Substitutions in a nanobody designed against a trypanosomatid acyl carrier protein

The target is acyl carrier protein from Trypanosomatidae.

Target sequence: GSHMNDVLTRVLEVVKNFEKVDASKVTPESHFVKDLGLNALDVVEVVFAIEQEFILDIPDHDAEKIQSIPDAVEYIAQNPMAK

Starting nanobody, numbered sequentially along the chain: QVQLQESGGGLVQAGGSLRLSCAASGNISGIRVIGWYRQAPGKERELVASIVGESLRVYADSVKGRFTISRDNAKNTVYLQMNSLKPEDTAVYYCAAARKGKYYSIRKLTDKTGYWGQGTQVTVSS

Predicted starting complex, target first:
């Protein structure tokens, strides 16, 4: 519904605004490494930017699984602490 | 309220090794990122290596394969093992740490977003 669409929109904006990302290549299905060319440090930094947007503390084991826009959206949408 | 104390710097010949230590104390709960940055004269401070969370380790391309970051949680100490040192590694090395939600970029950790040690000089002679 509208909650899921709000989460997707905000995640897309965070990723599009990441310095090393070409915003025109970002889609709702983008993989951070495979599609956007990010390296391991970049992925860590993108996940941290997402944490800041939603005011979350994502545990390491969950953060390591977030490799794409869908991964992030699913995690955020199911997290009751997300703002 | 977090104190970081570096040690282990010094003068070493090219090809040699050094091990840096960073002891963390104070209110260290919630530290998410801890690692090493370096600054050579006339250059900007740059990331060398960092531990993110419990186990994720990241390295600058210039040091991959030569430097290893590790942590001893019992001692609240982070180490940087530096092998195959080059004159280009000459710099002041700083330990730095940040809490989750208190920094905007691991590469560009600042005095406002992180806690910093005083620095230790590493000099690599040719």

Every structure and every outcome described here is a computational prediction, and none has been measured.

1. The substitution V52F, in the nanobody's CDR2, is predicted to be deleterious. The original valine only grazes target V44, F48 and D60, and with phenylalanine in its place the complex can no longer be modelled with confidence. An aromatic ring might seem a way to fill out those light contacts, but the result suggests that there is too little room for one. The starting design remains the incumbent, the best design so far.

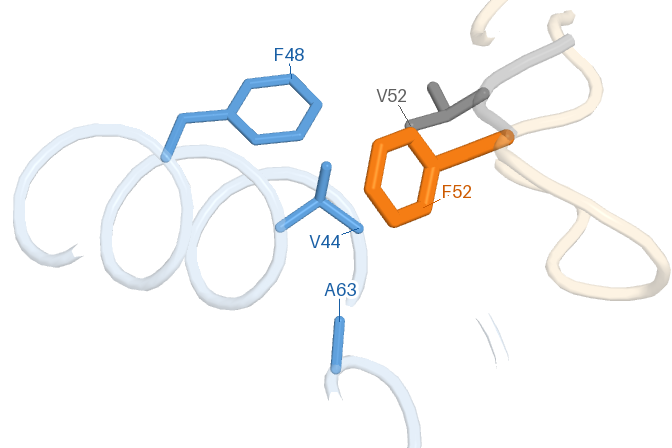
V52F beside target V44, F48 and A63, with the old side chain in gray, the new one in orange and target residues in blue. In every panel, a dashed line is a polar contact in that particular model; the text counts only contacts that most of the models share.

2. R32Y, in CDR1, gives a poorer predicted binder and is discarded. In the incumbent, the arginine lies against target F48, donates a hydrogen bond to the backbone of target I58 and forms a salt bridge with target D60. The variant has no reliable pose, so its contacts cannot be compared. Tyrosine could in principle meet an aromatic ring, but it lacks the charge and flexible reach that probably suit arginine to this acidic patch.

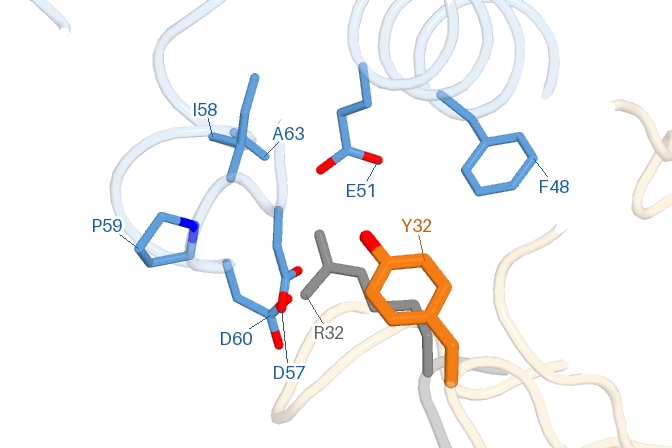
R32Y with target F48, E51, D57, I58 and D60.

3. The CDR3 substitution Y103K is predicted to boost binding greatly. The tyrosine's backbone makes a hydrogen bond to target Q52, whereas the lysine merely brushes that residue. Elsewhere, binder R32 comes to rest against target D57 as binder K100 leaves it, and binder E54 loses its backbone hydrogen bond to target D60. These exchanges do not obviously account for so large a gain, although an added positive charge plausibly complements a surface rich in carboxylates. This variant becomes the incumbent.

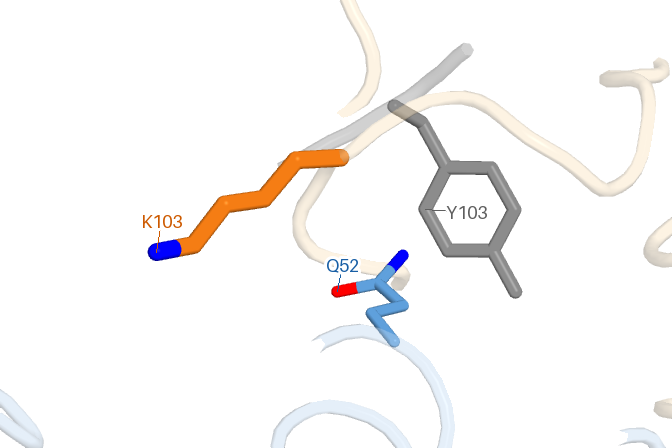
Y103K near target Q52, with the old binder laid onto the new pose.

4. With S55D in CDR2 and Y104W in CDR3 together, predicted binding is sharply reduced. Aspartate keeps the backbone hydrogen bond to target D60, but loses the serine's additional hydrogen bond and brings a like charge near that residue. Tryptophan still meets target F48 but lacks the tyrosine's backbone hydrogen bond to target Q52. The changes spread: binder R32 lets go of target D57 and I58, and binder L56 of target D60, while binder V52, E54 and K100 gain contacts with target V44, D60 and D57 respectively. Either charge repulsion or the larger ring could be responsible, and neither substitution is kept.

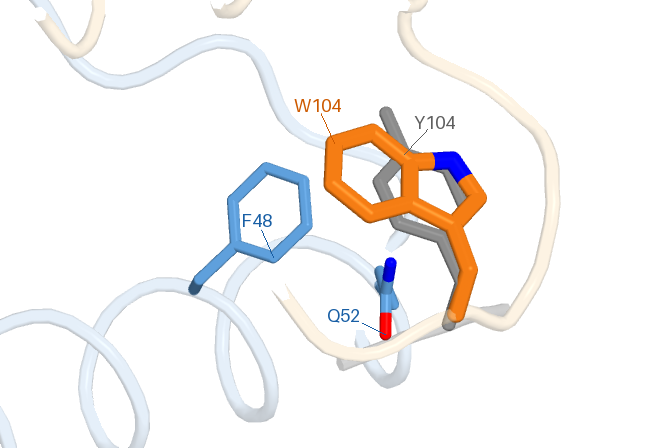
Y104W with target F48 and Q52.

5. The variant combining R32I in CDR1 with R107K in CDR3 is a far poorer predicted binder. In the incumbent, R32 contacts target F48 and the I58 backbone, and its salt bridges are now with target E51 and D57. Binder R107 lies along target L41 and E45, pairs with target D42 and E45 despite the nearby positive charge of target K20, and hydrogen bonds to E45 through its backbone. No dependable pose emerges for the variant. Isoleucine removes a charge, while lysine keeps one but lacks the broad guanidinium group that can span neighbouring carboxylates. Their effects cannot be separated, and the incumbent stands.

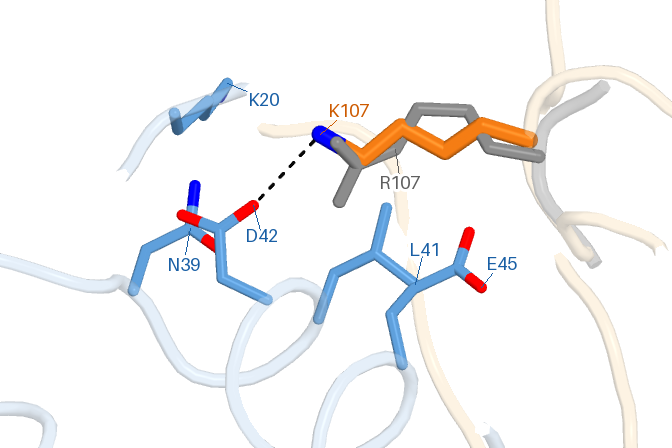
R107K with target K20, N39, L41, D42 and E45.

6. S55N, in CDR2, is predicted to be beneficial, and the variant takes over as incumbent. Asparagine retains the backbone hydrogen bond to target D60 and gives up the serine's additional one, so the contacts do not explain the gain. They do suggest that the same loss was not in itself the problem in variant 4. A neutral amide may sit more comfortably beside D60 than a carboxylate, although aspartate is never tested alone.

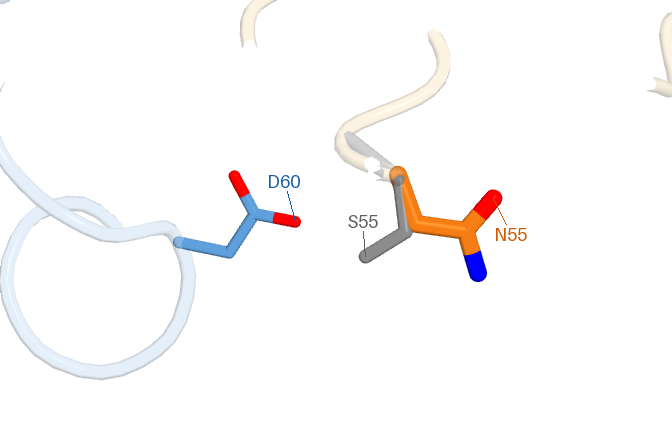
S55N beside target D60.

7. K102Y, in CDR3, is predicted to diminish binding and is not retained. Lysine and tyrosine make the same backbone hydrogen bond to target Q52, and neither side chain has a steady partner on the target. With no contact to explain the difference, one possibility is that the lysine contributes a longer-range attraction to the acidic surface.

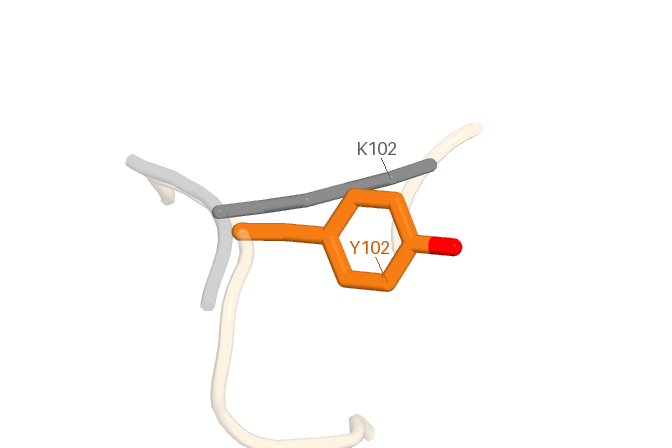
K102Y, with no target residue close enough to be drawn.

8. When R99K and S105T are introduced together in CDR3, predicted binding is improved. Position 99 has no persistent contact with the target as either arginine or lysine. At position 105, the serine's hydrogen bond to target E45 gives way to a glancing contact from threonine, and binder K103 no longer leans on target Q52. Nothing here accounts for the gain. The β-branched threonine might steady the loop, but neither substitution can be credited alone. Both pass into the new incumbent.

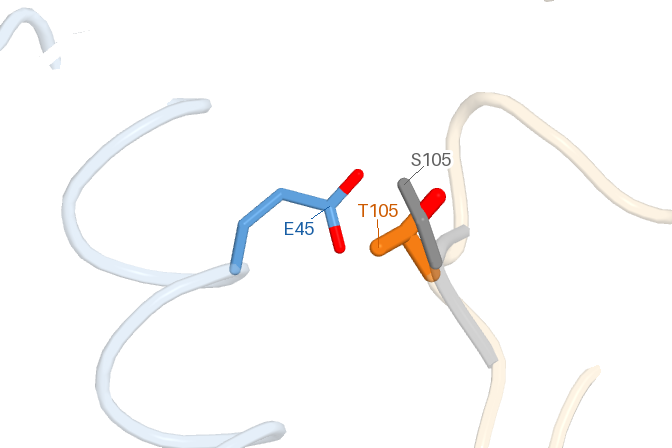
S105T beside target E45.

9. The CDR3 substitution I106L is predicted to be strongly deleterious. Like isoleucine, leucine sits against target E45 and F48 and makes a backbone hydrogen bond to E45, and it also reaches target L41. However, contacts disappear between binder R32 and target D57, binder L56 and target V44, and binder K102 and target Q52. Moving the branch point of this central side chain seems to alter how the whole nanobody seats, at a cost to all of its binding loops. Isoleucine is retained.

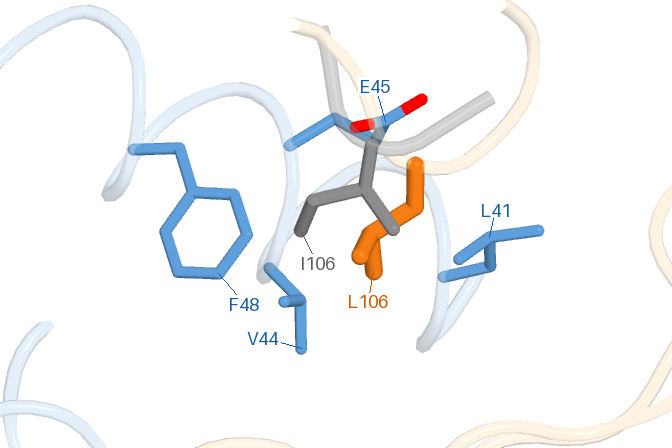
I106L among target L41, V44, E45 and F48.

10. V33H, in CDR1, is predicted to diminish binding greatly, and the incumbent is unchanged. Valine makes a hydrophobic contact with target F48, whereas histidine finds no stable partner. The neighbouring binder R32 also loses F48, and binder K102 loses its backbone hydrogen bond to target Q52. A larger, more polar ring apparently disrupts the snug nonpolar surface that the nanobody presents to F48.

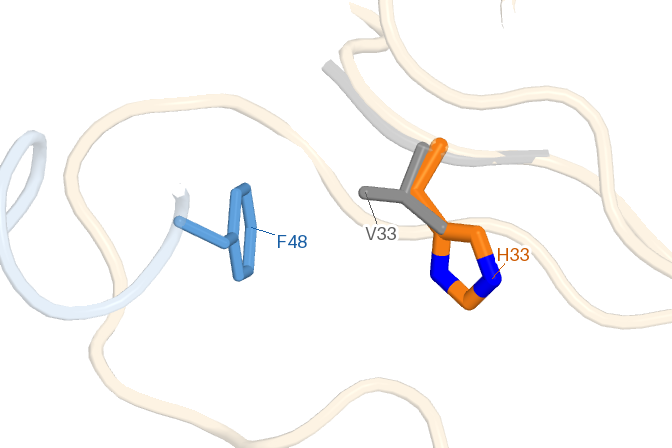
V33H beside target F48.

11. With R32F in CDR1, predicted binding is reduced. Phenylalanine preserves the contact with target F48, but gives up the arginine's interactions with target E51, D57 and the I58 backbone. Binder K100 takes over the salt bridge to E51, and binder E54 replaces binder N55 in making a backbone hydrogen bond to target D60. Meanwhile, binder V33 and V52 both come away from F48. As with tyrosine, an aromatic ring appears unable to replace the polar interactions of arginine, which stays.

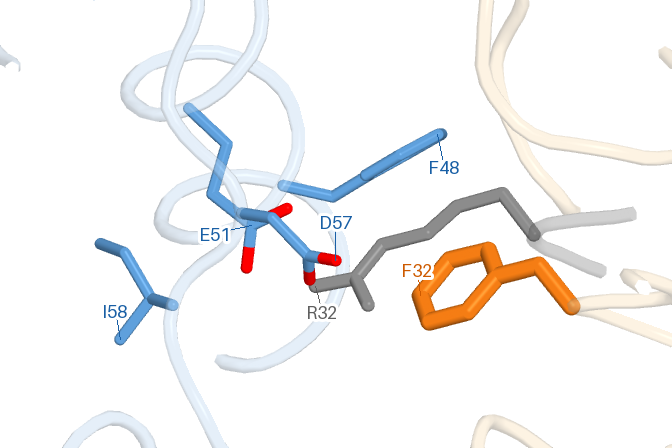
R32F with target F48, E51, D57 and I58.

12. L56F, in CDR2, yields a much poorer predicted binder and is set aside. Both leucine and phenylalanine rest against target V44 and make a backbone hydrogen bond to target D60, so the contacts leave the large penalty unexplained. The bulkier, more rigid ring may be hard to accommodate near target V44, D60 and E64.

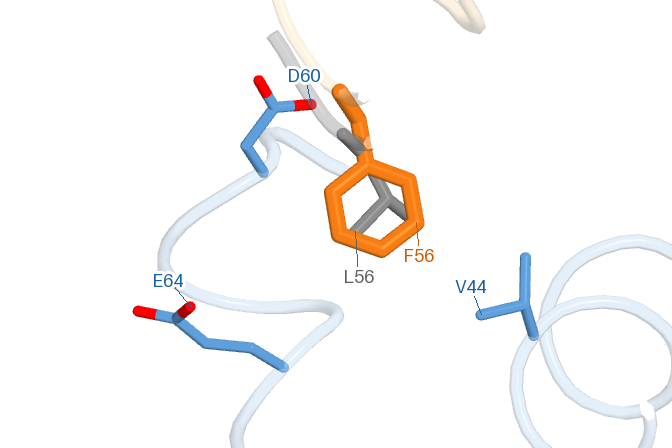
L56F with target V44, D60 and E64.

13. V58P in CDR2, paired with R107S in CDR3, is predicted to be severely deleterious. Proline keeps the valine's contacts with target L41 and V44. Serine hydrogen bonds to target E45, but forfeits the arginine's salt bridges to target D42 and E45 and its packing against target L41 and E45. Binder R32 and K102 also lose their hydrogen bonds to target I58 and Q52 respectively. The missing salt bridges are an obvious candidate, but proline may also strain the backbone, so the cause remains open. Neither substitution is carried forward.

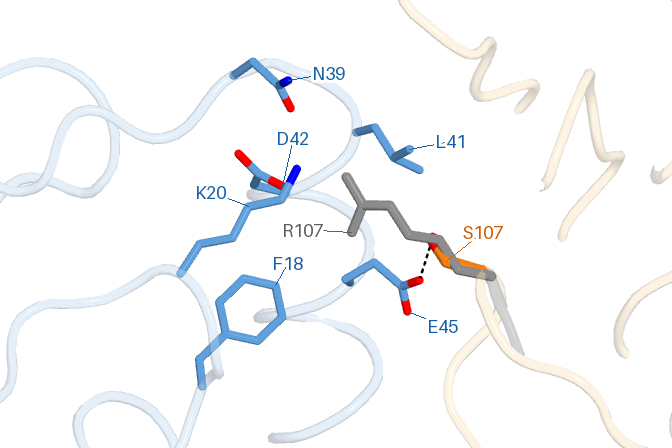
R107S with target K20, N39, L41, D42 and E45.

14. L56N, in CDR2, is predicted to be neutral, so the incumbent keeps its leucine. Asparagine loses the contact with target V44 while preserving the backbone hydrogen bond to target D60, and binder K103 regains its contact with target Q52. Read alongside L56F, this suggests that side-chain size matters more here than hydrophobicity, and that this particular contact with V44 is dispensable.

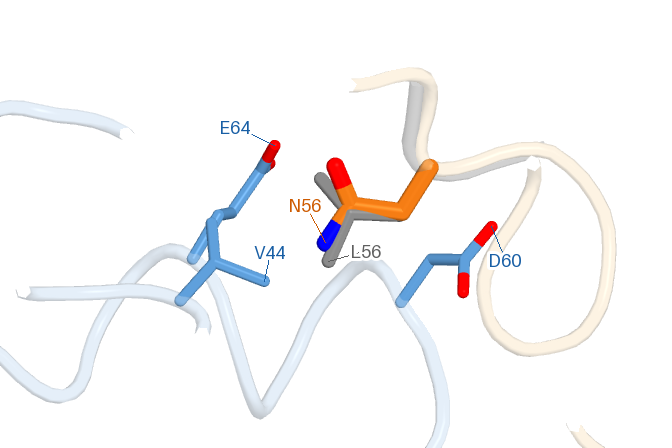
L56N with target V44, D60 and E64.

15. With R32H in CDR1, predicted binding is greatly reduced, and the variant is rejected. Histidine still touches target F48, but makes none of the arginine's contacts with target E51, D57 or I58. Binder K100 again picks up E51 and also hydrogen bonds to the backbone of the target's own L56. Binder V33 and V52 withdraw from F48, and binder K102 loses its hydrogen bond to target Q52. Shorter and mostly uncharged, histidine probably fails for much the same reason as the other rings tried here.

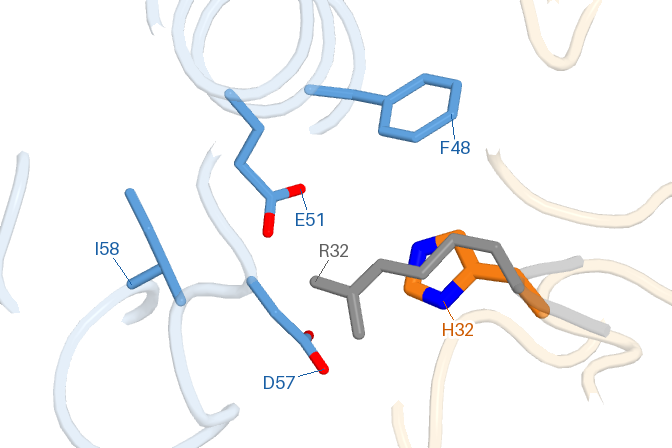
R32H with target F48, E51, D57 and I58.

16. K102G, in CDR3, is predicted to diminish binding substantially, leaving the incumbent in place. The backbone hydrogen bond to target Q52 fades to a marginal contact. Binder K103 loses the salt bridge to target E53 that it makes in the incumbent, binder R32 packs less against target D57, and binder R107 less against target E45. A new backbone hydrogen bond from binder E54 to target D60 does not compensate. Glycine removes the charge, as tyrosine does, and probably also loosens the loop, which would explain its heavier penalty.

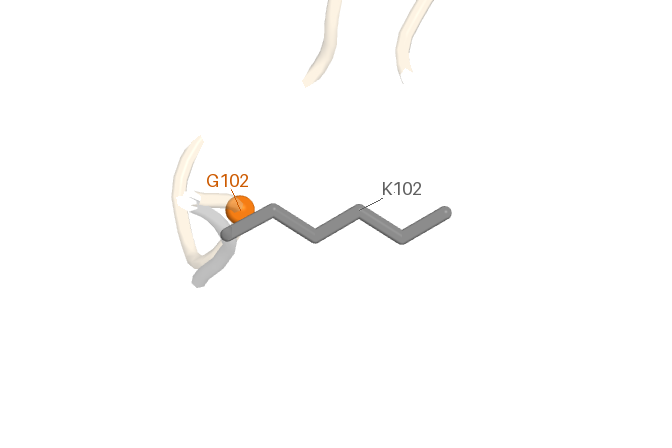
K102G, with no target residue near enough to be shown.

The best design overall is variant 8, which carries S55N, R99K, Y103K and S105T. It has a confidently modelled interface and is a far better predicted binder than the starting nanobody.

Final sequence: QVQLQESGGGLVQAGGSLRLSCAASGNISGIRVIGWYRQAPGKERELVASIVGENLRVYADSVKGRFTISRDNAKNTVYLQMNSLKPEDTAVYYCAAAKKGKKYTIRKLTDKTGYWGQGTQVTVSS

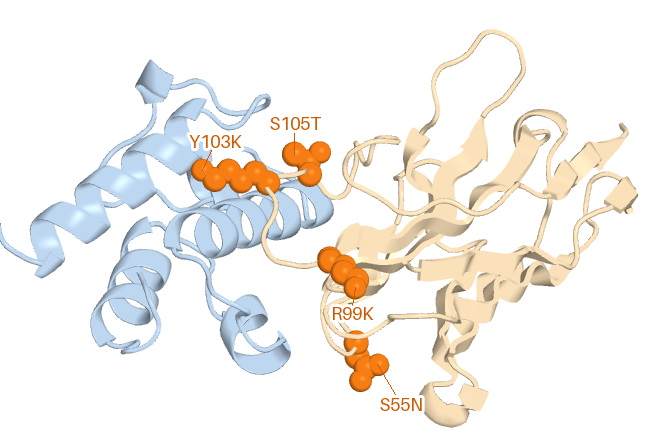
The final complex, with the target in pale blue, the binder in pale orange and the side chains that differ from the start as orange spheres.

The predictions favor a binder that covers the target's hydrophobic patch of L41, V44 and F48 and meets the surrounding acidic residues with positive charge. Binder V33, V52, Y104 and I106 gather around F48, while binder L47 and V58 cover L41. The fit appears exacting: valine is preferred to the rings tried at positions 33 and 52, and isoleucine even to leucine at 106.

Arginine is favored at binder position 32, where it combines contact with target F48, salt bridges to target E51 and D57, and a hydrogen bond to the target I58 backbone. Binder R107 plays a similar part at target L41, D42 and E45, although it is only ever replaced alongside another substitution. Lysine is favored over tyrosine at both 102 and 103, and the binder's lysines at 100, 103 and 108 pair with target D57, E53 and E19 respectively. Near target D60, the CDR2 backbone supplies the hydrogen bonds, with asparagine preferred to serine at 55 and either leucine or asparagine accepted at 56.

The predictions argue against aromatic rings at binder positions 32, 33, 52 and 56, against glycine at 102, and against giving up positive charge along this acidic face. Less certainly, they also disfavor an acidic side chain next to target D60.